User: The target is an MmcQ/YjbR family DNA-binding protein from Actinomycetes.

Target sequence: MRFRVGRLVYAAFYQDDTIMGFGFPREERAALVASEPEKFLMPRPSDMRYRWVCVRLDALDVEELRELLVDAWRMCVPKKVAAAYEG

Starting nanobody: QVQLVQSGGGLVQAGGSLRLSCAASVRIPYLYSMGWYRQAPGKQRELVADITSSGRTNYADSGKGRFTISRDNAKNTVYLQMNRLKPEDTAVYYCHAAHIVYRDDEAWGQGTQVTVSS

Predicted starting complex, target first:
């Protein structure tokens, strides 16, 4: 299953929905993984070129999941749309 | 509405140390940095240090080597340890949180006075 804005995929689910990939700055992902390695994972090699990182879904609560999805979506939409949604 | 509540600060002799604390009212999202700016009388507000949720740090030259930023995720709190303080460090210090991509998505603490006497 993939979450999209037009042609841009901002979240995807792998491994029988146990792993979620989501949009995340390339510059920040290695530090994120290192800070919580039981929770976050580097993307598979074919995805390393994208703004992308992975997370184990059983390590997230619903508020964290919402936060990650909203920020991933926010990076795919025009700033005007993102500002209106955030209020 | 994120609220940032600061503690610490005060008067200290040159060469001394202070630790500033800043507690967020809610958990700060992964794509936010937290840190401090300072403003001395008659001067522009300037960055002192910031830290991302993953622990990446950035320091302004003025405090590099003397100041250390850290965070305690369990307490939603960020700390600035200031060592070997100089009279030039005298300023109001403001806690700051901002989205690392959308920088105008930000919050400021109330400010705390740090005064370093010679």
């Amino acid at each position: 299953m993939r979450f999209r804005v037009g042609r841009l995929v901002y979240a995807a689910f792998y491994q029988d929905d146990t792993i979620m990939g989501f949009g995340f700055p390339r510059e920040e992902r290695a530090a994120l993984v290192a800070s919580e390695p039981e929770k976050f994972l580097m993307p598979r090699p074919s995805d390393m070129r994208y703004r992308w990182v992975c997370v184990r879904l059983d390590a997230l609560d619903v508020e964290e999941l919402r936060e990650l999805l909203v920020d991933a979506w926010r990076m795919c939409v025009p700033k005007k749309v993102a500002a209106a949604y955030e209020g | 509405q994120v609220q940032l509540v600061q503690s610490g600060g005060g008067l200290v002799q040159a060469g001394g140390s202070l630790r500033l604390s800043c507690a967020a009212s809610v958990r700060i999202p992964y794509l936010y940095s937290m840190g401090w700016y300072r403003q001395a009388p008659g001067k522009q507000r300037e960055l002192v240090a910031d830290i991302t949720s993953s622990g990446r740090t950035n320091y302004a030259d003025s405090g590099k080597g003397r100041f250390t930023i850290s965070r305690d995720n369990a307490k939603n709190t960020v700390y600035l340890q200031m060592n070997r303080l100089k009279p030039e460090d005298t300023a109001v210090y403001y806690c700051h949180a901002a989205h690392i991509v959308y920088r105008d998505d930000e919050a400021w603490g109330q400010g705390t006075q740090v005064t370093v006497s010679s």

The structures and binding effects here are model predictions, so experiments might show something different.

What do R27V and Y102W do to the nanobody?

Reply: Together they are predicted to impair binding severely. In the starting binder, R27 in CDR1 forms a salt bridge with target E67, while Y102 in CDR3 lies against target R74 and hydrogen-bonds to its backbone. Valine cannot keep the bridge, and tryptophan needs more room than tyrosine. The variant has no reliable placement on the target, so its new contacts are unknown.

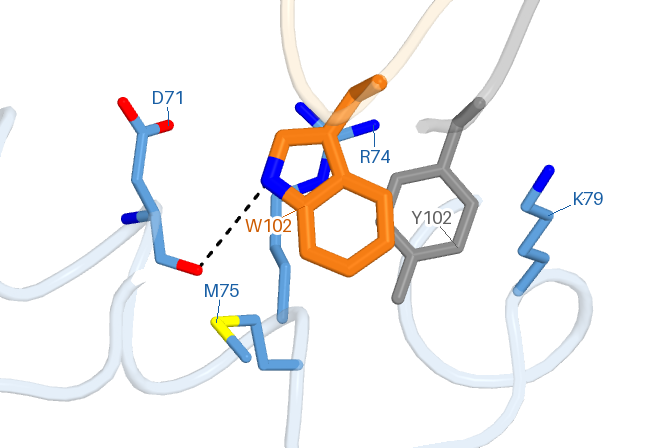
Y102W near target D71, R74, M75 and K79, with the old side chain gray, the new one orange and target residues blue. Dashes in these pictures mark polar contacts in a single prediction; the text follows the consensus of the predictions, so the two can differ.

User: What about R27N with V101M?

Reply: This design scores far below the start. Neutral asparagine gives up the charge pairing with target E67, and methionine lengthens a CDR3 side chain that only grazes target P25. No dependable binding arrangement emerges, and the two effects cannot be separated.

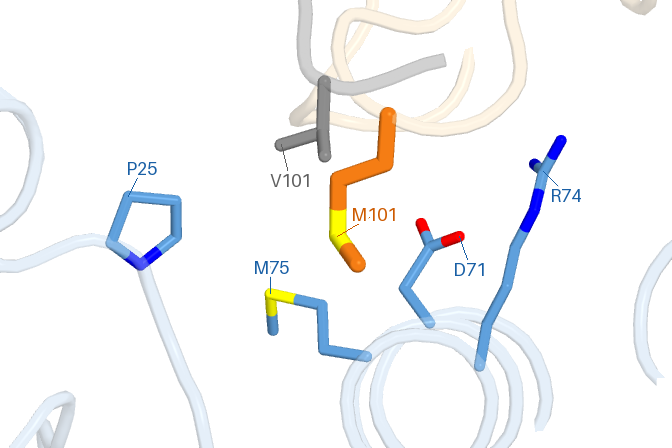
V101M laid onto the starting design's pose, near target P25, D71, R74 and M75.

User: And R27K, T52H and H99W together?

Reply: The result is expected to be a weaker binder than the start. Lysine keeps the positive charge with less reach, histidine enlarges a CDR2 residue that brushes target E28, and tryptophan replaces a CDR3 histidine hydrogen-bonded to target D71. Any of these could matter, as the modelled complex is uncertain.

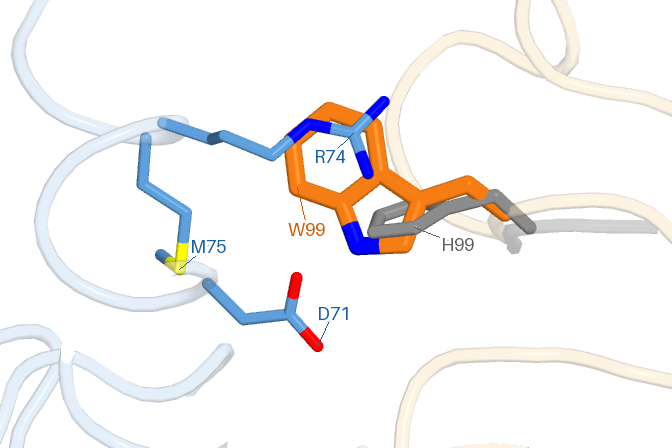
H99W beside target D71, R74 and M75.

User: How do R27S, S54T and Y102W fare?

Reply: They score far below the start, without a trustworthy pose. Serine cannot form the salt bridge to target E67, threonine adds a methyl group where binder S54 in CDR2 meets target A31 and L32, and tryptophan enlarges the ring beside target R74. Lost charge and crowding are both plausible causes.

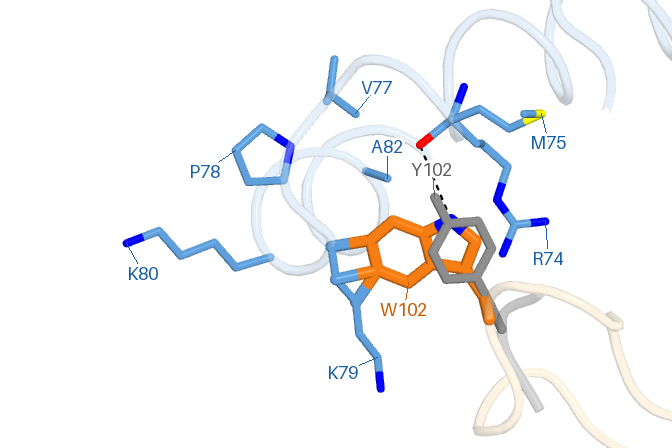
Y102W among target R74, M75, V77, P78 and K79.

User: What does D105E do alone?

Reply: It is predicted to improve binding, and this becomes the working design. Either acid at this CDR3 position forms a salt bridge with target R74 and sits near the like charge of target E86. The unchanged contacts do not explain the gain, though the longer glutamate may meet the arginine more comfortably.

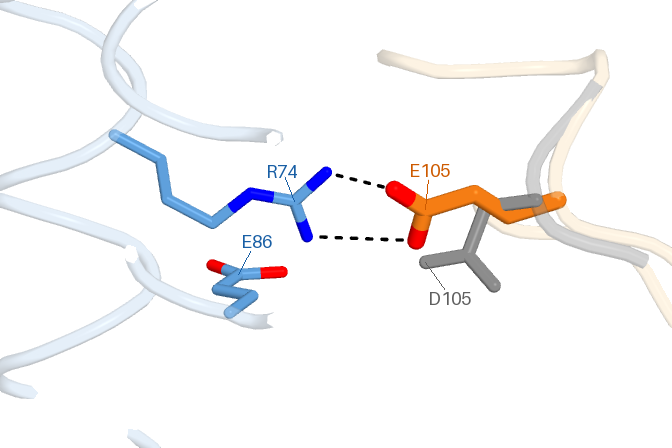
D105E with target R74 and E86.

User: From there, what about S54T, Y102W and E105Y?

Reply: This is expected to be a much weaker binder than the working design. Tyrosine at 105 removes the charge that pairs with target R74, while the other changes add bulk at existing contacts. The binder cannot be placed with confidence, and no single change can be blamed.

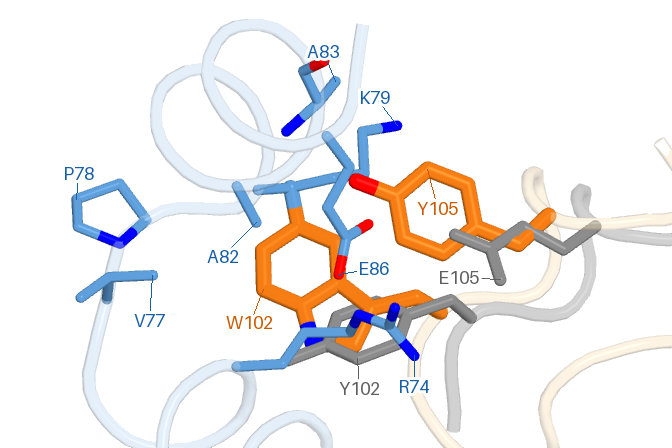
E105Y and Y102W near target R74, K79, A82, A83 and E86.

User: And S54I by itself?

Reply: It is predicted to impair binding sharply. The small binder serine fits against target A31 and L32. Isoleucine might seem suited to these nonpolar neighbours, but its branched bulk may not fit, an inference with no reliable pose to confirm it.

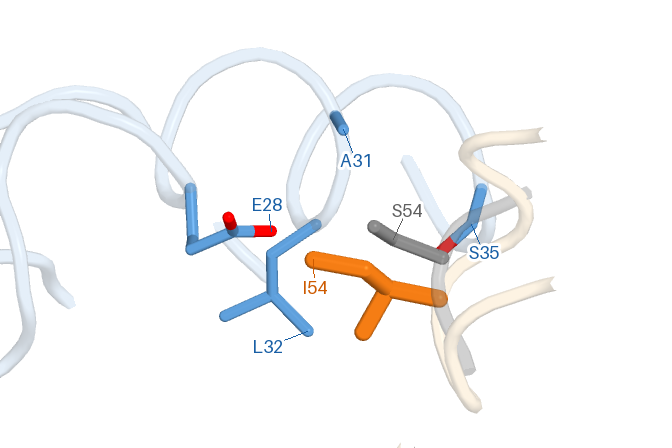
S54I beside target E28, A31, L32 and S35.

User: What happens with T52R and V101I?

Reply: The pair scores above the working design, and both are carried forward. Where threonine hardly reaches target E28, binder R52 rests against it and forms a salt bridge. Binder I101 trades valine's glancing contact with target P25 for nonpolar packing against M75. Elsewhere, binder R56 gains a hydrogen bond to the target E27 backbone but stops packing against E28. Binder Y30 loses a hydrogen bond to target E36, and binder S54 loses contact with target L32.

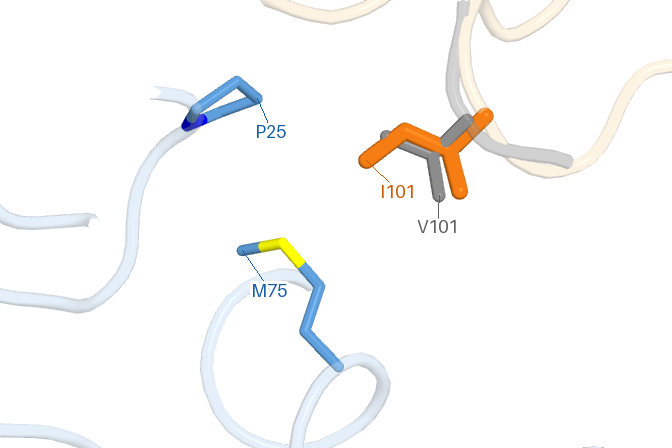
V101I with target P25 and M75.

User: What if R52T and E105D restore those two starting residues?

Reply: The design scores far below the working one. Binder T52 loses the salt bridge and packing with target E28, and binder R56 loses its backbone hydrogen bond, although I101 gains contact with target P25. Binder D105 still pairs with target R74, so the missing arginine is the more visible explanation, but both reversals may contribute.

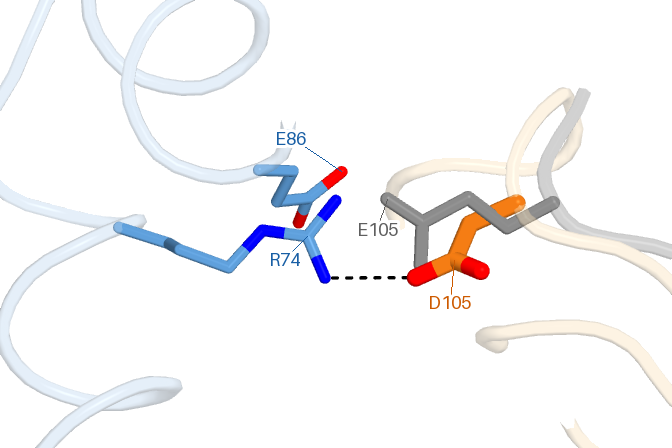
E105D with target R74 and E86.

User: How does L31W do?

Reply: It is expected to give a far weaker binder. Binder L31 in CDR1 nestles against target F24, P25 and D71. Tryptophan is probably too large for that space, though the variant has no dependable pose to show it.

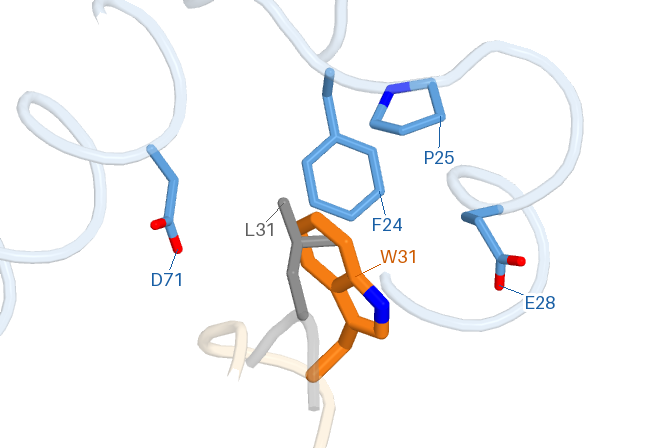
L31W among target F24, P25, E28 and D71.

User: What about R27S alone?

Reply: It is predicted to impair binding greatly, leaving the placement uncertain. Serine has neither the length nor the charge to bridge to target E67. This isolates position 27 and suggests that losing its arginine could suffice to explain the earlier designs with neutral residues there.

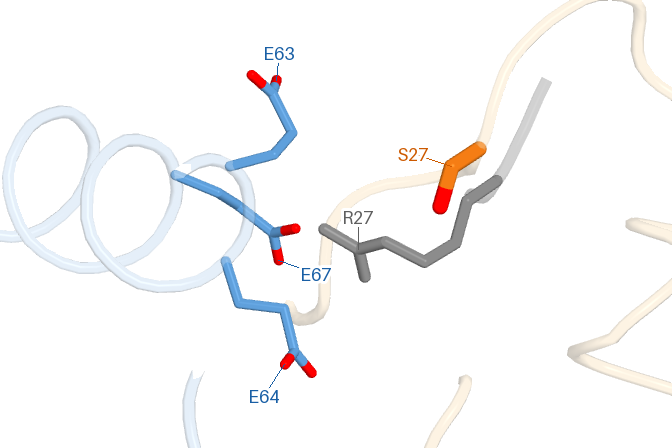
R27S facing target E63, E64 and E67.

User: And R27Y with Y102E?

Reply: This scores far below the working design and has no convincing pose. Tyrosine at 27 offers size but no charge for target E67. Glutamate at 102 removes the ring from a residue that lies against target R74 and hydrogen-bonds to the backbone of R74 and M75, possibly a further cost.

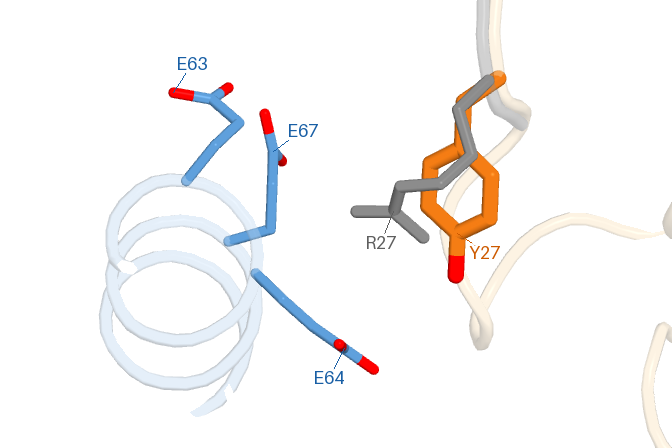
R27Y facing target E63, E64 and E67.

User: What do I101V and E105D do?

Reply: They are expected to make a weaker binder. Valine loses the packing against target M75, although binder Y102 picks up contact there, and aspartate keeps the bridge to target R74. The drop is smaller than when E105D accompanies R52T, suggesting that binder R52 contributes more than I101.

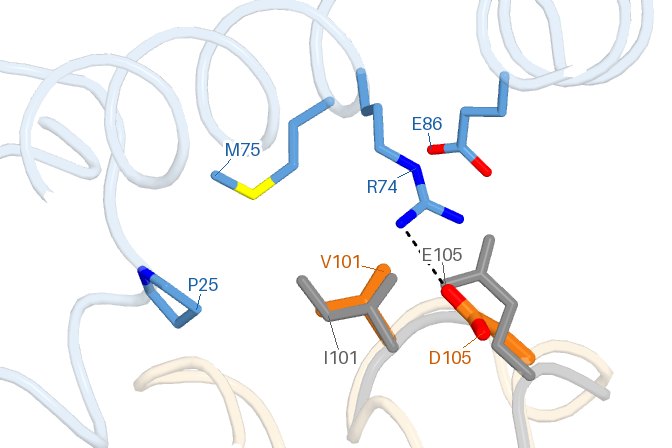
E105D and I101V with target P25, R74, M75 and E86.

User: How about L31Q?

Reply: It scores below the working design. Glutamine still touches target F24, P25 and D71, but binder I101 loses its contact with target M75. A polar amide probably suits the phenylalanine and proline surface less well than leucine does, even when it fits.

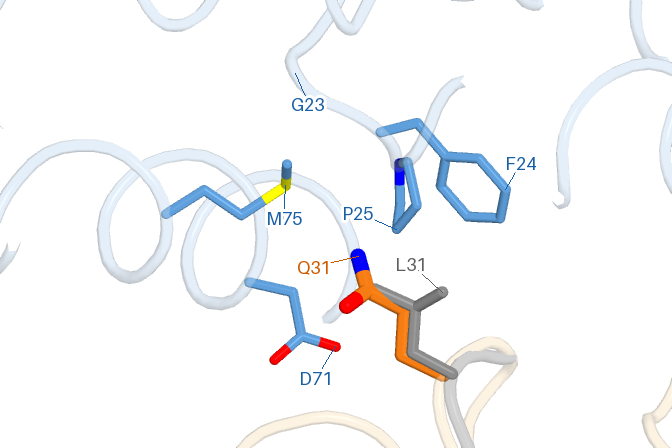
L31Q among target G23, F24, P25, D71 and M75.

User: What follows from R52Q and D104G?

Reply: They are predicted to impair binding. Glutamine at 52 only skims target E28, and glycine gives up the CDR3 aspartate's pairing with target K79. Two salt bridges disappear at once, so their separate costs are unknown.

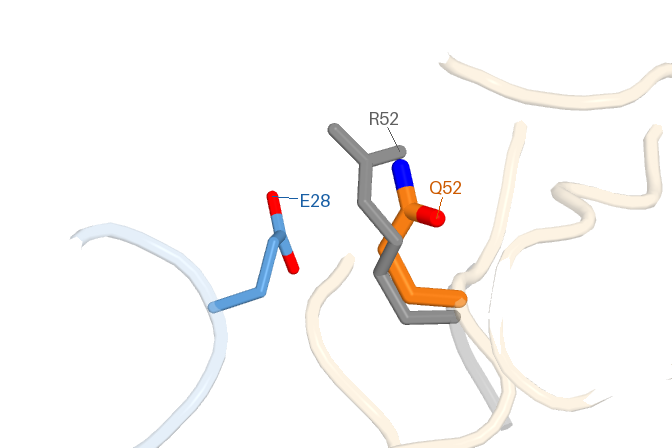
R52Q beside target E28.

User: And S54T, I100R and Y102A?

Reply: This design is expected to be a much weaker binder. Binder T54 adds contact with target L32. In CDR3, R100 replaces packing against target E28 with a salt bridge, but binder R56 loses its own bridge there, perhaps through competition. Alanine at 102 loses tyrosine's hydrogen bonds to the target backbone and scarcely reaches target R74. Extra contacts from binder Y30 and H99 apparently do not compensate.

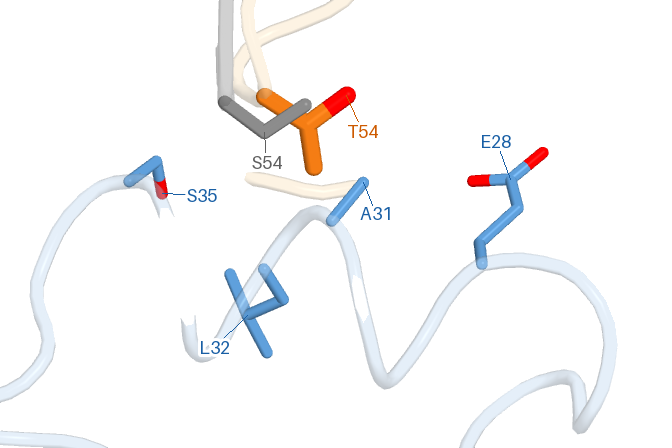
S54T beside target E28, A31, L32 and S35.

User: What about S53H, H99S and I100L?

Reply: They are predicted to improve binding, and all three join the working design. Binder H53 in CDR2 just brushes target E36, where serine has no steady contact. Binder S99 gives up the hydrogen bond to target D71, and L100 lies against target E28 as isoleucine does.

The benefit may be indirect. Binder R27 gains a salt bridge to target E64, Y30 regains its hydrogen bond to target E36, and I101 meets target D71 as binder L31 leaves it. Binder E105 also no longer sits near the like charge of target E86. No one change can take the credit.

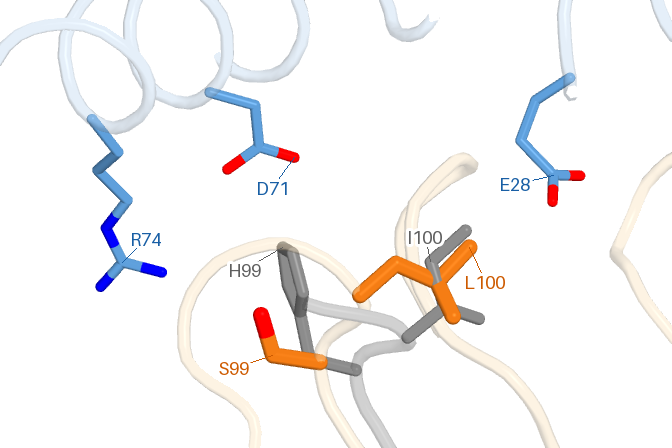
I100L and H99S with target E28, D71 and R74.

User: How do S54W, Y102H and E105L fare?

Reply: They score far below the working design. Binder W54 spreads from target A31 onto F24, E28 and L32, but H102 keeps only part of tyrosine's contacts along target R74 to A82. Binder L105 exchanges the salt bridge with target R74 for packing against A83. Binder L31 regains target D71, while binder Y30 loses two hydrogen bonds and L100 leaves target E28. The added nonpolar contact seems a poor trade for these losses.

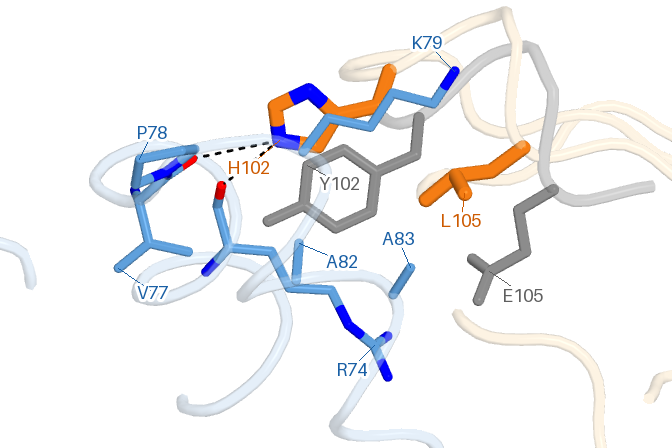
Y102H and E105L near target R74, V77, P78, K79, A82 and A83.

User: What does A98V do?

Reply: It scores about level with the working design and is not kept. Neither side chain at this CDR3 position makes lasting contact with the target, which fits the result, although binder Y30 loses its hydrogen bond to target E36.

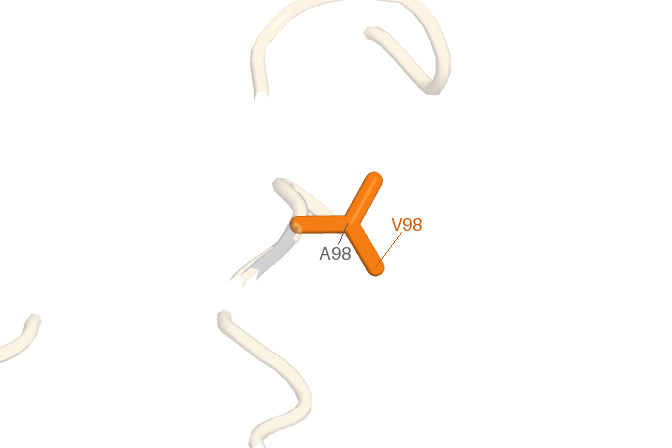
A98V, with no target residue close enough to be drawn.

User: Which design comes out best overall?

Reply: The one carrying T52R, S53H, H99S, I100L, V101I and D105E. It is expected to be a much stronger binder than the start, and its interface is modelled with confidence.

Its sequence: QVQLVQSGGGLVQAGGSLRLSCAASVRIPYLYSMGWYRQAPGKQRELVADIRHSGRTNYADSGKGRFTISRDNAKNTVYLQMNRLKPEDTAVYYCHAASLIYRDEEAWGQGTQVTVSS

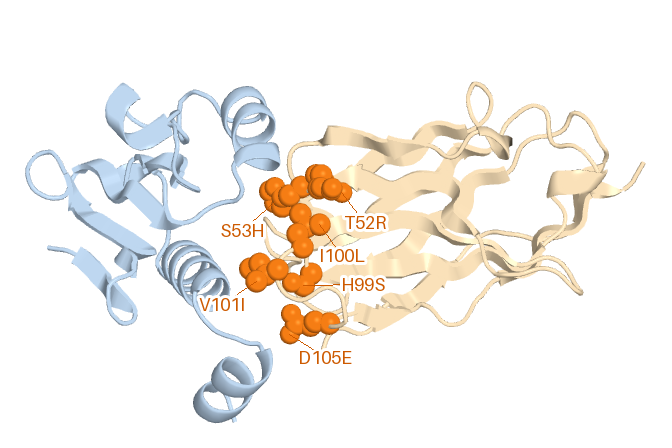
The whole final complex, with the target pale blue, the binder pale orange and side chains that differ from the start as orange spheres.

User: What does this target want from a binder?

Reply: The predictions favor matching charges on both sides of the site. Binder R27 pairs with target E64 and E67, and binder R52 and R56 pair with target E28. Target K79 and R74 take the binder's acidic D104 and E105, with glutamate preferred over aspartate at 105.

They also favor moderately sized nonpolar side chains: binder L31 against target F24 and P25, L100 against target E28, and I101 against target M75. Two binder tyrosines combine packing with hydrogen bonds, Y30 around target L32, F40 and L68, and Y102 along target R74 to A82. However, Y30 is never varied, and Y102 changes only alongside other residues.

The predictions argue against removing the charge at binder position 27, putting tryptophan or glutamine at 31, or enlarging S54, where only isoleucine is tested alone. Designs that give up established salt bridges score lower even when they gain contacts elsewhere.